Engineer: The target is a response regulator receiver protein from Methanofollis: MGHNVLVVDDDRVTLEMMDLILHRIGYEPLIPQSIPEALEIARKRRPDLILLDVQMAPVDGWGFLDALLEGRAGADIPVMLFTARHLLPEEYARYGRRVVGVLEKPISPLELKEALDGYFSEGSG

The starting nanobody, numbered sequentially along its chain, is: QVQLVESGGGLVQAGGSLRLSCAASGSTRYIAISGWYRQAPGKQRELVAAIDKDGKIAYADSVKGRFTLSRDNAKNTVYLQMNSLKPEDTAVYYCNVLAYGNYWGQGTQVTVSS

This is the structural model for those sequences.
């Protein structure tokens, strides 16, 4: 039984690709239809990990993370960033202690599998 | 997995200098950002300085102009040069590396006597 992984991204193509890739590599993706739905899924389903894109609109990934932490029901769910943009030092200062890792887009299915397997087998998650 | 080893701490008089090193080993092919945190007794762990993949550096206001962060990518090592040390800089200093995971060193004590 694979871990549940919630994917939070506003790009429908990315969501569709991640759905297929995560299944293929042995995980159970949760694919929301909207950012508000992503928050509800996080709180109700309590996924084992959230893959969160920073570059989203109109609320970016940091705004999503803030909302999740304020909700308390989702505050302890591990969040790994999955984004095309490099993390800035200012963002690290504010959020770096709150995330469990960072993946940069693009990532191959093999690299994604290695990252997630590493997190779930030996990580602090 | 990434392992971090800090070194270079110790006891120094106010106005003195120390240089901290953090050597990363293990799965170090990808590092998103590295930095130093510190934690004084009874206080929260706070960021001191960070360096991103492009080499952009940010410092806490309390250390700007006194501390310099640098990186040797070939050795997977970051350095914190601490000059003009003050008693309020006394803390345990922790290296942090944010990669596929979020990794912390064991900490190195810095004590600044007046």
């Amino acid at each position: 039984m694979g871990h549940n992984v919630l994917v939070v991204d506003d790009d429908r193509v990315t969501l569709e690709m991640m759905d297929l890739i995560l299944h293929r590599i042995g995980y159970e993706p949760l694919i929301p239809q909207s950012i508000p739905e992503a928050l509800e899924i996080a709180r109700k389903r309590r996924p084992d990990l959230i893959l969160l894109d920073v570059q989203m609109a109109p609320v970016d990934g940091w705004g999503f993370l803030d909302a999740l932490l304020e909700g308390r029901a989702g505050a302890d769910i591990p969040v790994m960033l999955f984004t095309a943009r490099h993390l800035l030092p200012e963002e690290y200062a504010r959020y770096g202690r709150r995330v469990v890792g960072v993946l940069e887009k693009p990532i191959s299915p093999l690299e994604l599998k290695e990252a997630l397997d590493g997190y779930f087998s030996e990580g602090s998650g | 997995q990434v392992q971090l080893v800090e070194s270079g701490g110790g006891l120094v008089q106010a106005g003195g200098s120390l240089r901290l090193s953090c050597a990363a080993s293990g799965s170090t092919r990808y590092i998103a950002i590295s930095g130093w945190y510190r934690q004084a007794p009874g206080k929260q762990r706070e960021l001191v300085a960070a360096i991103d993949k492009d080499g952009k550096i940010a410092y806490a206001d309390s250390v700007k102009g006194r501390f310099t962060l640098s990186r040797d990518n070939a050795k997977n090592t970051v350095y914190l040069q601490m000059n003009s040390l003050k008693p309020e800089d006394t803390a345990v200093y922790y290296c942090n590396v944010l990669a596929y995971g979020n990794y912390w060193g064991q900490g190195t004590q810095v004590t600044v006597s007046s």

Analyst: All structures and binding effects here are computed predictions, not measurements.

Engineer: In the first round, is A58F worse at binding than the starting design?

Analyst: No, it is predicted to be equivalent. Alanine and phenylalanine at this CDR2 position both rest against the target's Pro89, and the ring finds no new partner. Ala58 stays.

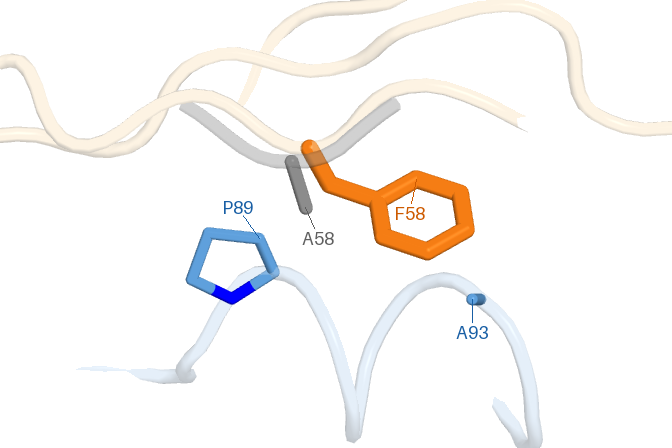
A58F beside target Pro89 and Ala93, with the old side chain gray, the new one orange and target residues blue. These views use one predicted model apiece and draw its polar contacts as dashes; only those that persist from model to model count as bonds in the text.

Engineer: Would D54Y disrupt binding?

Analyst: No, predicted binding looks undisturbed. Asp54 in CDR2 only grazes the target's His86. Tyrosine packs against it, but without evident benefit, so the replacement is not kept.

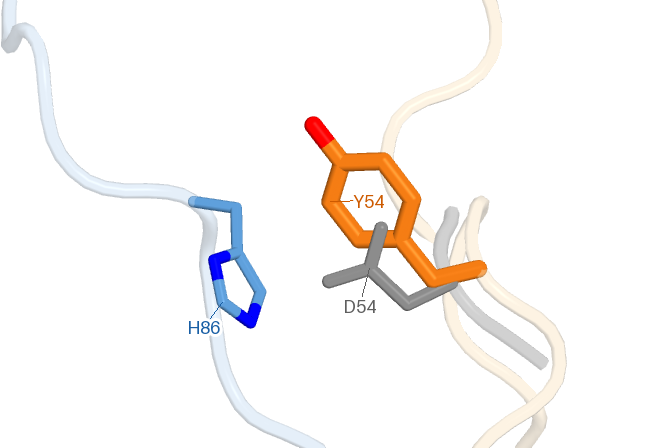
D54Y beside target His86.

Engineer: True or false: G35N would cost the binder some binding.

Analyst: True, the predicted loss is large. Like the CDR1 glycine, asparagine hardly reaches the target's Tyr92. Elsewhere, binder Tyr37 and Arg45 lose target Arg97, and binder Tyr30 loses Glu104. The added side chain may shift how the binder sits.

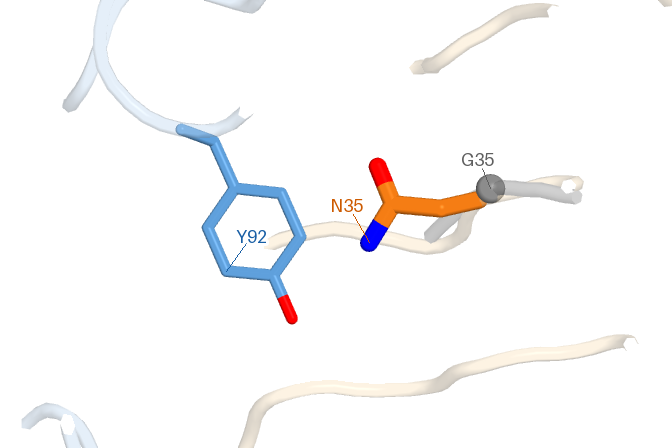
G35N beside target Tyr92.

Engineer: Evaluate L98R: better, worse or equivalent?

Analyst: Far worse, by prediction. Leu98 in CDR3 nestles among the target's Tyr92, Val99, Gly101 and Val102. With arginine, no reliable binding arrangement emerges, probably because this largely hydrophobic patch cannot accommodate a long, charged side chain.

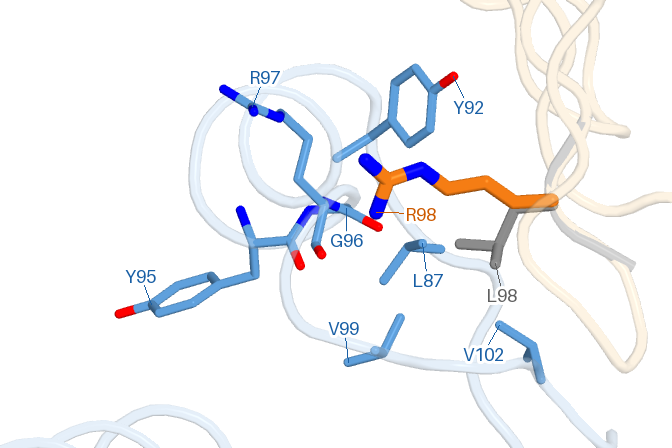
L98R laid onto the earlier design's pose, with target residues including Tyr92, Val99 and Val102.

Engineer: Which binds more tightly, K56V or the best design so far?

Analyst: The best design so far, by a wide predicted margin. Lys56 in CDR2 lies against the target's Pro89 and forms a salt bridge with Glu90. Short, neutral valine gives up the bridge and most of the packing, which a new bridge from binder Arg29 to target Glu114 apparently cannot offset.

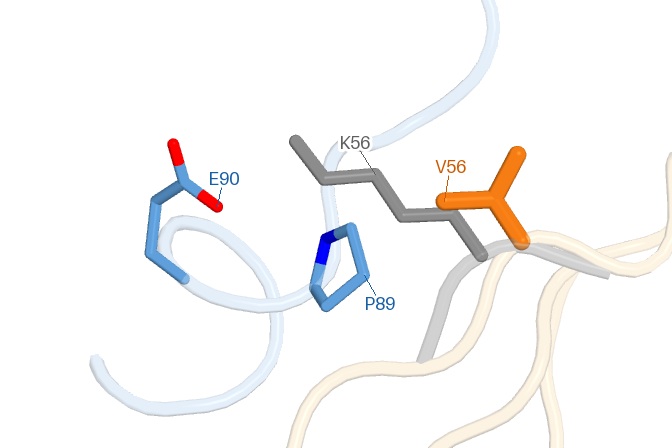
K56V beside target Pro89 and Glu90.

Engineer: Is K53L a worse binder?

Analyst: No, it is modelled as equivalent. This CDR2 replacement trades a salt bridge with the target's Glu104 for packing on His86, and the two may roughly balance. Lys53 stays.

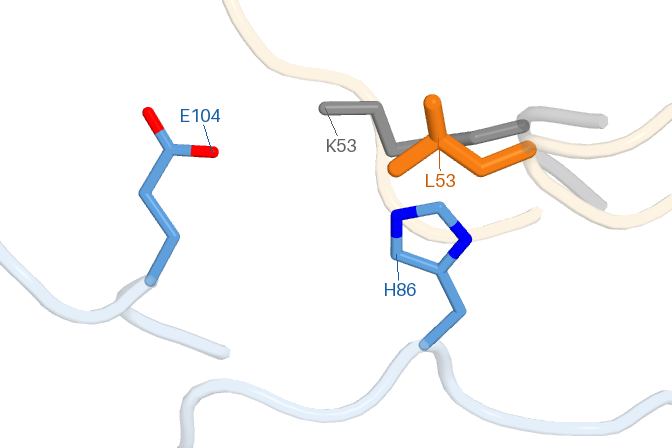
K53L with target His86 and Glu104.

Engineer: Would G35M disrupt binding?

Analyst: Yes, predicted binding falls, though less than with asparagine. Methionine packs on the target's Tyr92, which glycine only brushes, but binder Tyr37 loses both Tyr92 and Arg97. Binder Tyr30 also moves from target Glu104 to Glu114. Both replacements suggest there is little room here, and the starting design remains the best so far.

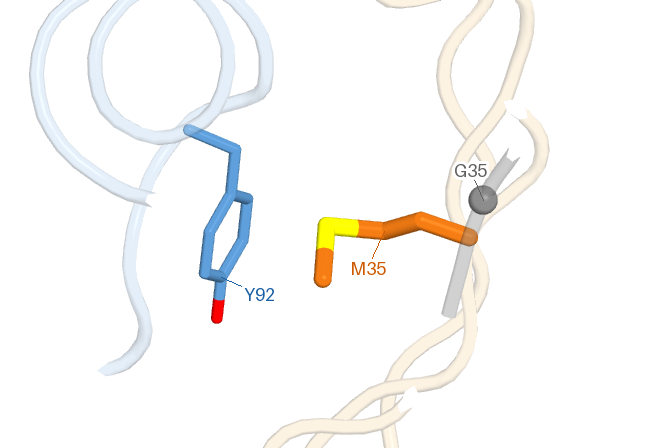
G35M beside target Tyr92.

Engineer: True or false: N102P would cost some binding.

Analyst: True, the predicted loss is severe. Asn102 in CDR3 hydrogen-bonds to the backbone of the target's Gly96 and Val99, and its own backbone pairs with Val100. Proline has neither the side-chain amide nor a backbone NH, which may be why no convincing complex is found.

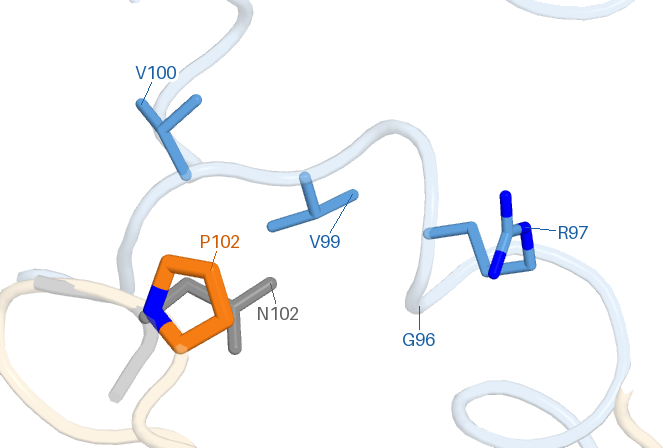
N102P with target Gly96, Arg97, Val99 and Val100.

Engineer: How does Y100R fare: better, worse or equivalent?

Analyst: It is a better binder in the prediction, and becomes the best design so far. Tyr100 in CDR3 packs on the target's Leu103 and Ala115, while arginine holds only Leu103. Binder Tyr30 also loses target Glu104, and binder Arg45 approaches the like-charged Arg97. These contacts don't explain the gain. Attraction to the target's nearby Glu111 might contribute, though no salt bridge appears.

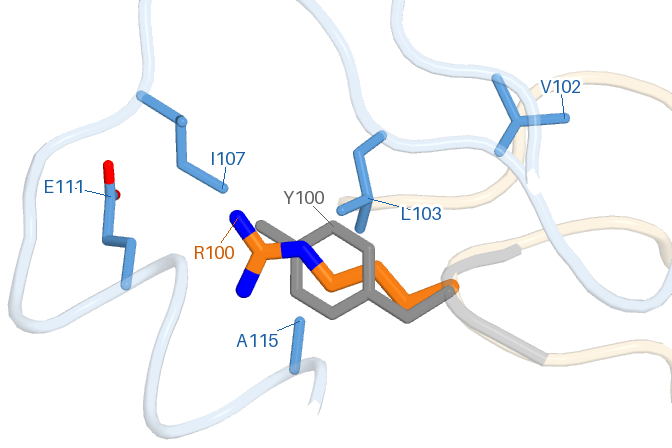
Y100R with target residues including Leu103, Glu111 and Ala115.

Engineer: With Arg100 in place, which binds more tightly, A58V or the best design so far?

Analyst: Neither, the predictions look equivalent. Valine firms up what is now a faint contact with the target's Pro89, while binder Ile33 shifts from Pro89 to Leu87. As with phenylalanine, extra bulk brings no evident advantage, so Ala58 stays.

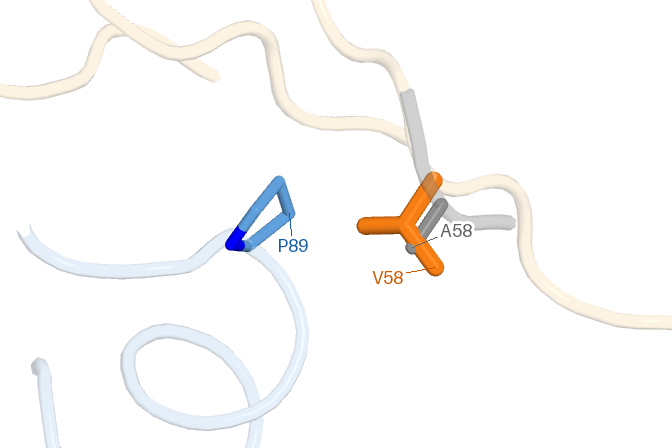
A58V beside target Pro89.

Engineer: Is S34P worse at binding?

Analyst: Yes, it is predicted to be worse. Ser34 in CDR1 skims the target's Tyr92, whereas proline makes no lasting contact, and binder Ala32 loses target Val102. Proline's constrained backbone may distort this stretch.

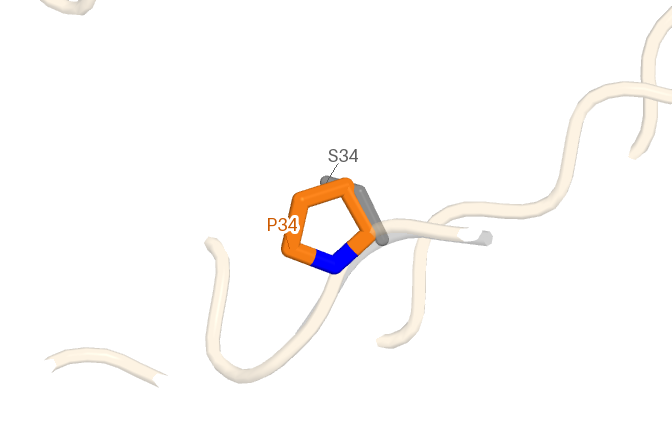
S34P, with no target residue close enough to draw.

Engineer: Would S34T disrupt binding?

Analyst: No, it enhances predicted binding and joins Y100R in the best design so far. Threonine touches the target's Tyr92 as lightly as serine does, so the contacts offer no explanation. Its branched side chain favors an extended backbone and may steady the region.

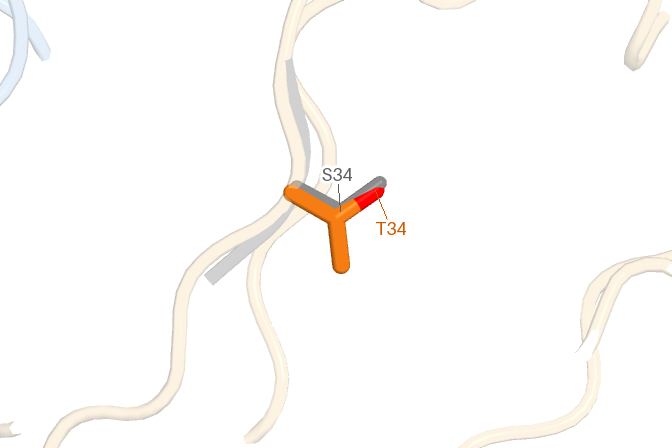
S34T, with no target residue near enough to show.

Engineer: True or false: N102I would cost some binding.

Analyst: True, predicted binding drops sharply. Isoleucine keeps the backbone pairing with the target's Val100 and packs on Val99 and Val100, but loses the hydrogen bonds to Gly96 and Val99. Other contacts rearrange: binder Arg100 gains a salt bridge with target Glu111, while binder Tyr37 loses Arg97. Together with the proline result, this suggests that asparagine's amide matters.

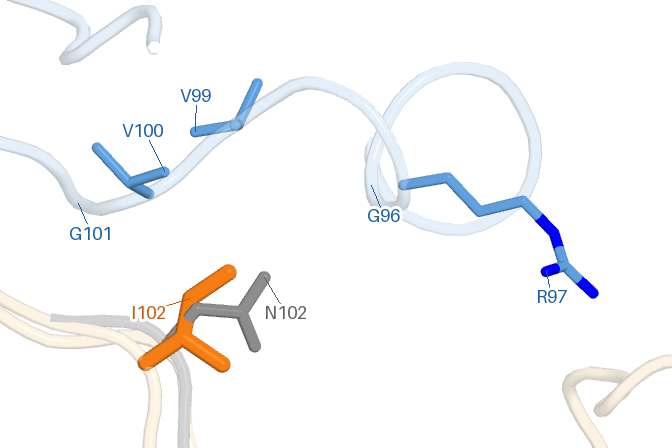
N102I with target residues including Gly96, Val99 and Val100.

Engineer: Evaluate Y103F: better, worse or equivalent?

Analyst: Equivalent, as computed. Tyr103 in CDR3 scarcely reaches the target's Glu122, and phenylalanine has no stable contact. The hydroxyl seems dispensable, but removing it gains nothing, so Tyr103 stays.

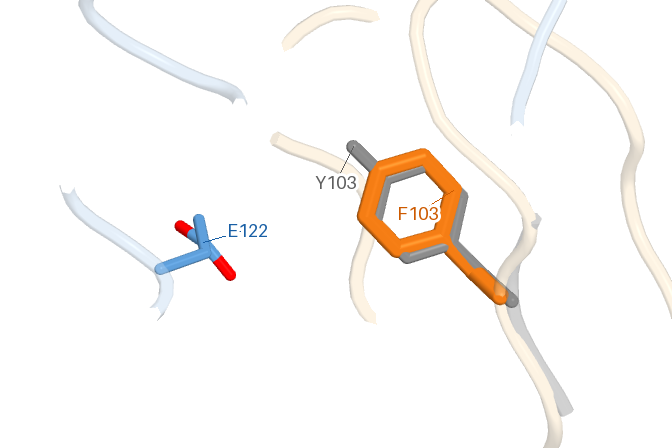
Y103F near target Glu122.

Engineer: Which binds more tightly, G101S or the best design so far?

Analyst: The best design so far is predicted to. The binder's Gly101 in CDR3 brushes the target's Val100 and Gly101. Serine instead hydrogen-bonds to target Glu122, so the weakening is not obvious from the contacts. The loop may need a backbone shape that glycine adopts more easily.

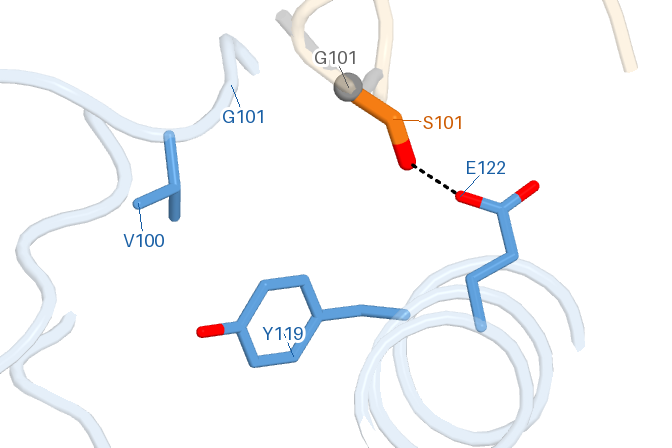
G101S with target Val100, Gly101, Tyr119 and Glu122.

Engineer: Is D52N a worse binder?

Analyst: No, it is predicted to be better, and it joins Y100R and S34T in the best design so far. Asparagine keeps this CDR2 position's packing on the target's Pro89 and adds a hydrogen bond to the backbone of Leu87. Binder Asp54 also settles against target His86. An amide can donate to a backbone carbonyl, as charged aspartate cannot, which plausibly explains the gain.

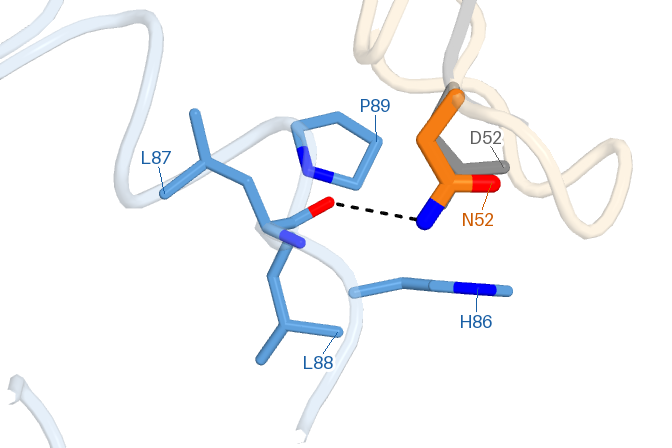
D52N with target His86, Leu87, Leu88 and Pro89.

Engineer: Would I57V disrupt binding?

Analyst: No, modelled binding is essentially unchanged. Both side chains at this CDR2 position make only glancing contact with the target's Pro89, so a methyl group seems to matter little. Ile57 stays.

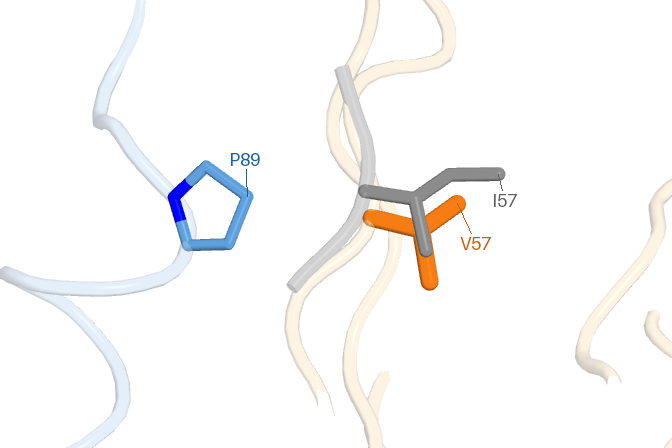
I57V near target Pro89.

Engineer: Which design comes out best overall?

Analyst: The one carrying S34T+D52N+Y100R, which is predicted to bind far better than the start, with a confidently modelled interface: QVQLVESGGGLVQAGGSLRLSCAASGSTRYIAITGWYRQAPGKQRELVAAINKDGKIAYADSVKGRFTLSRDNAKNTVYLQMNSLKPEDTAVYYCNVLARGNYWGQGTQVTVSS

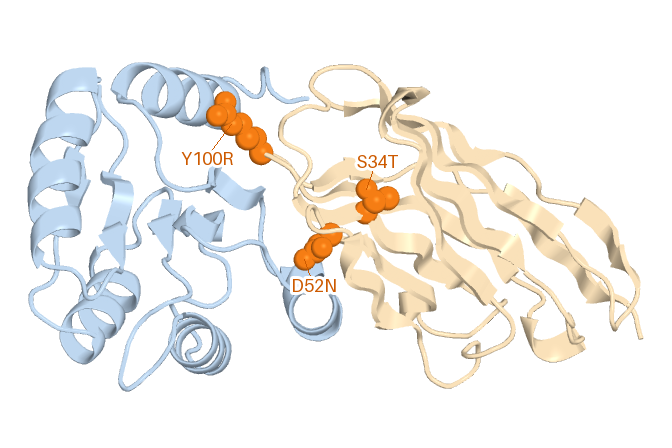
The final complex, with the target pale blue, the binder pale orange and the replaced side chains as orange spheres.

Engineer: What does this target want from a binder?

Analyst: The predictions favor hydrophobic packing around the target's Tyr92, combined with hydrogen bonds to its exposed backbone. Binder Leu98 fills the patch between Tyr92 and Val102. Binder Ile33, Tyr37, Leu47 and Ala50 also surround Tyr92, and Asn96 hydrogen-bonds to it, though none of those five is varied here. The binder's Ala99 and Asn102 pair backbones with target Val102 and Val100, while amides at binder positions 52 and 102 suit the target backbone at Leu87, Gly96 and Val99.

Elsewhere on the binder, the predictions favor arginine at 100, threonine at 34, and glycine at 35 and 101. Lysine is preferred to valine at 56, where it packs on target Pro89, although its Glu90 salt bridge is absent from the final model. Binder positions 53, 54, 57, 58 and 103 tolerate the replacements tried without gaining from them. The predictions argue against arginine at 98, added bulk at 35, proline at 34 or 102, and trading Asn102's hydrogen bonds for hydrophobic contact.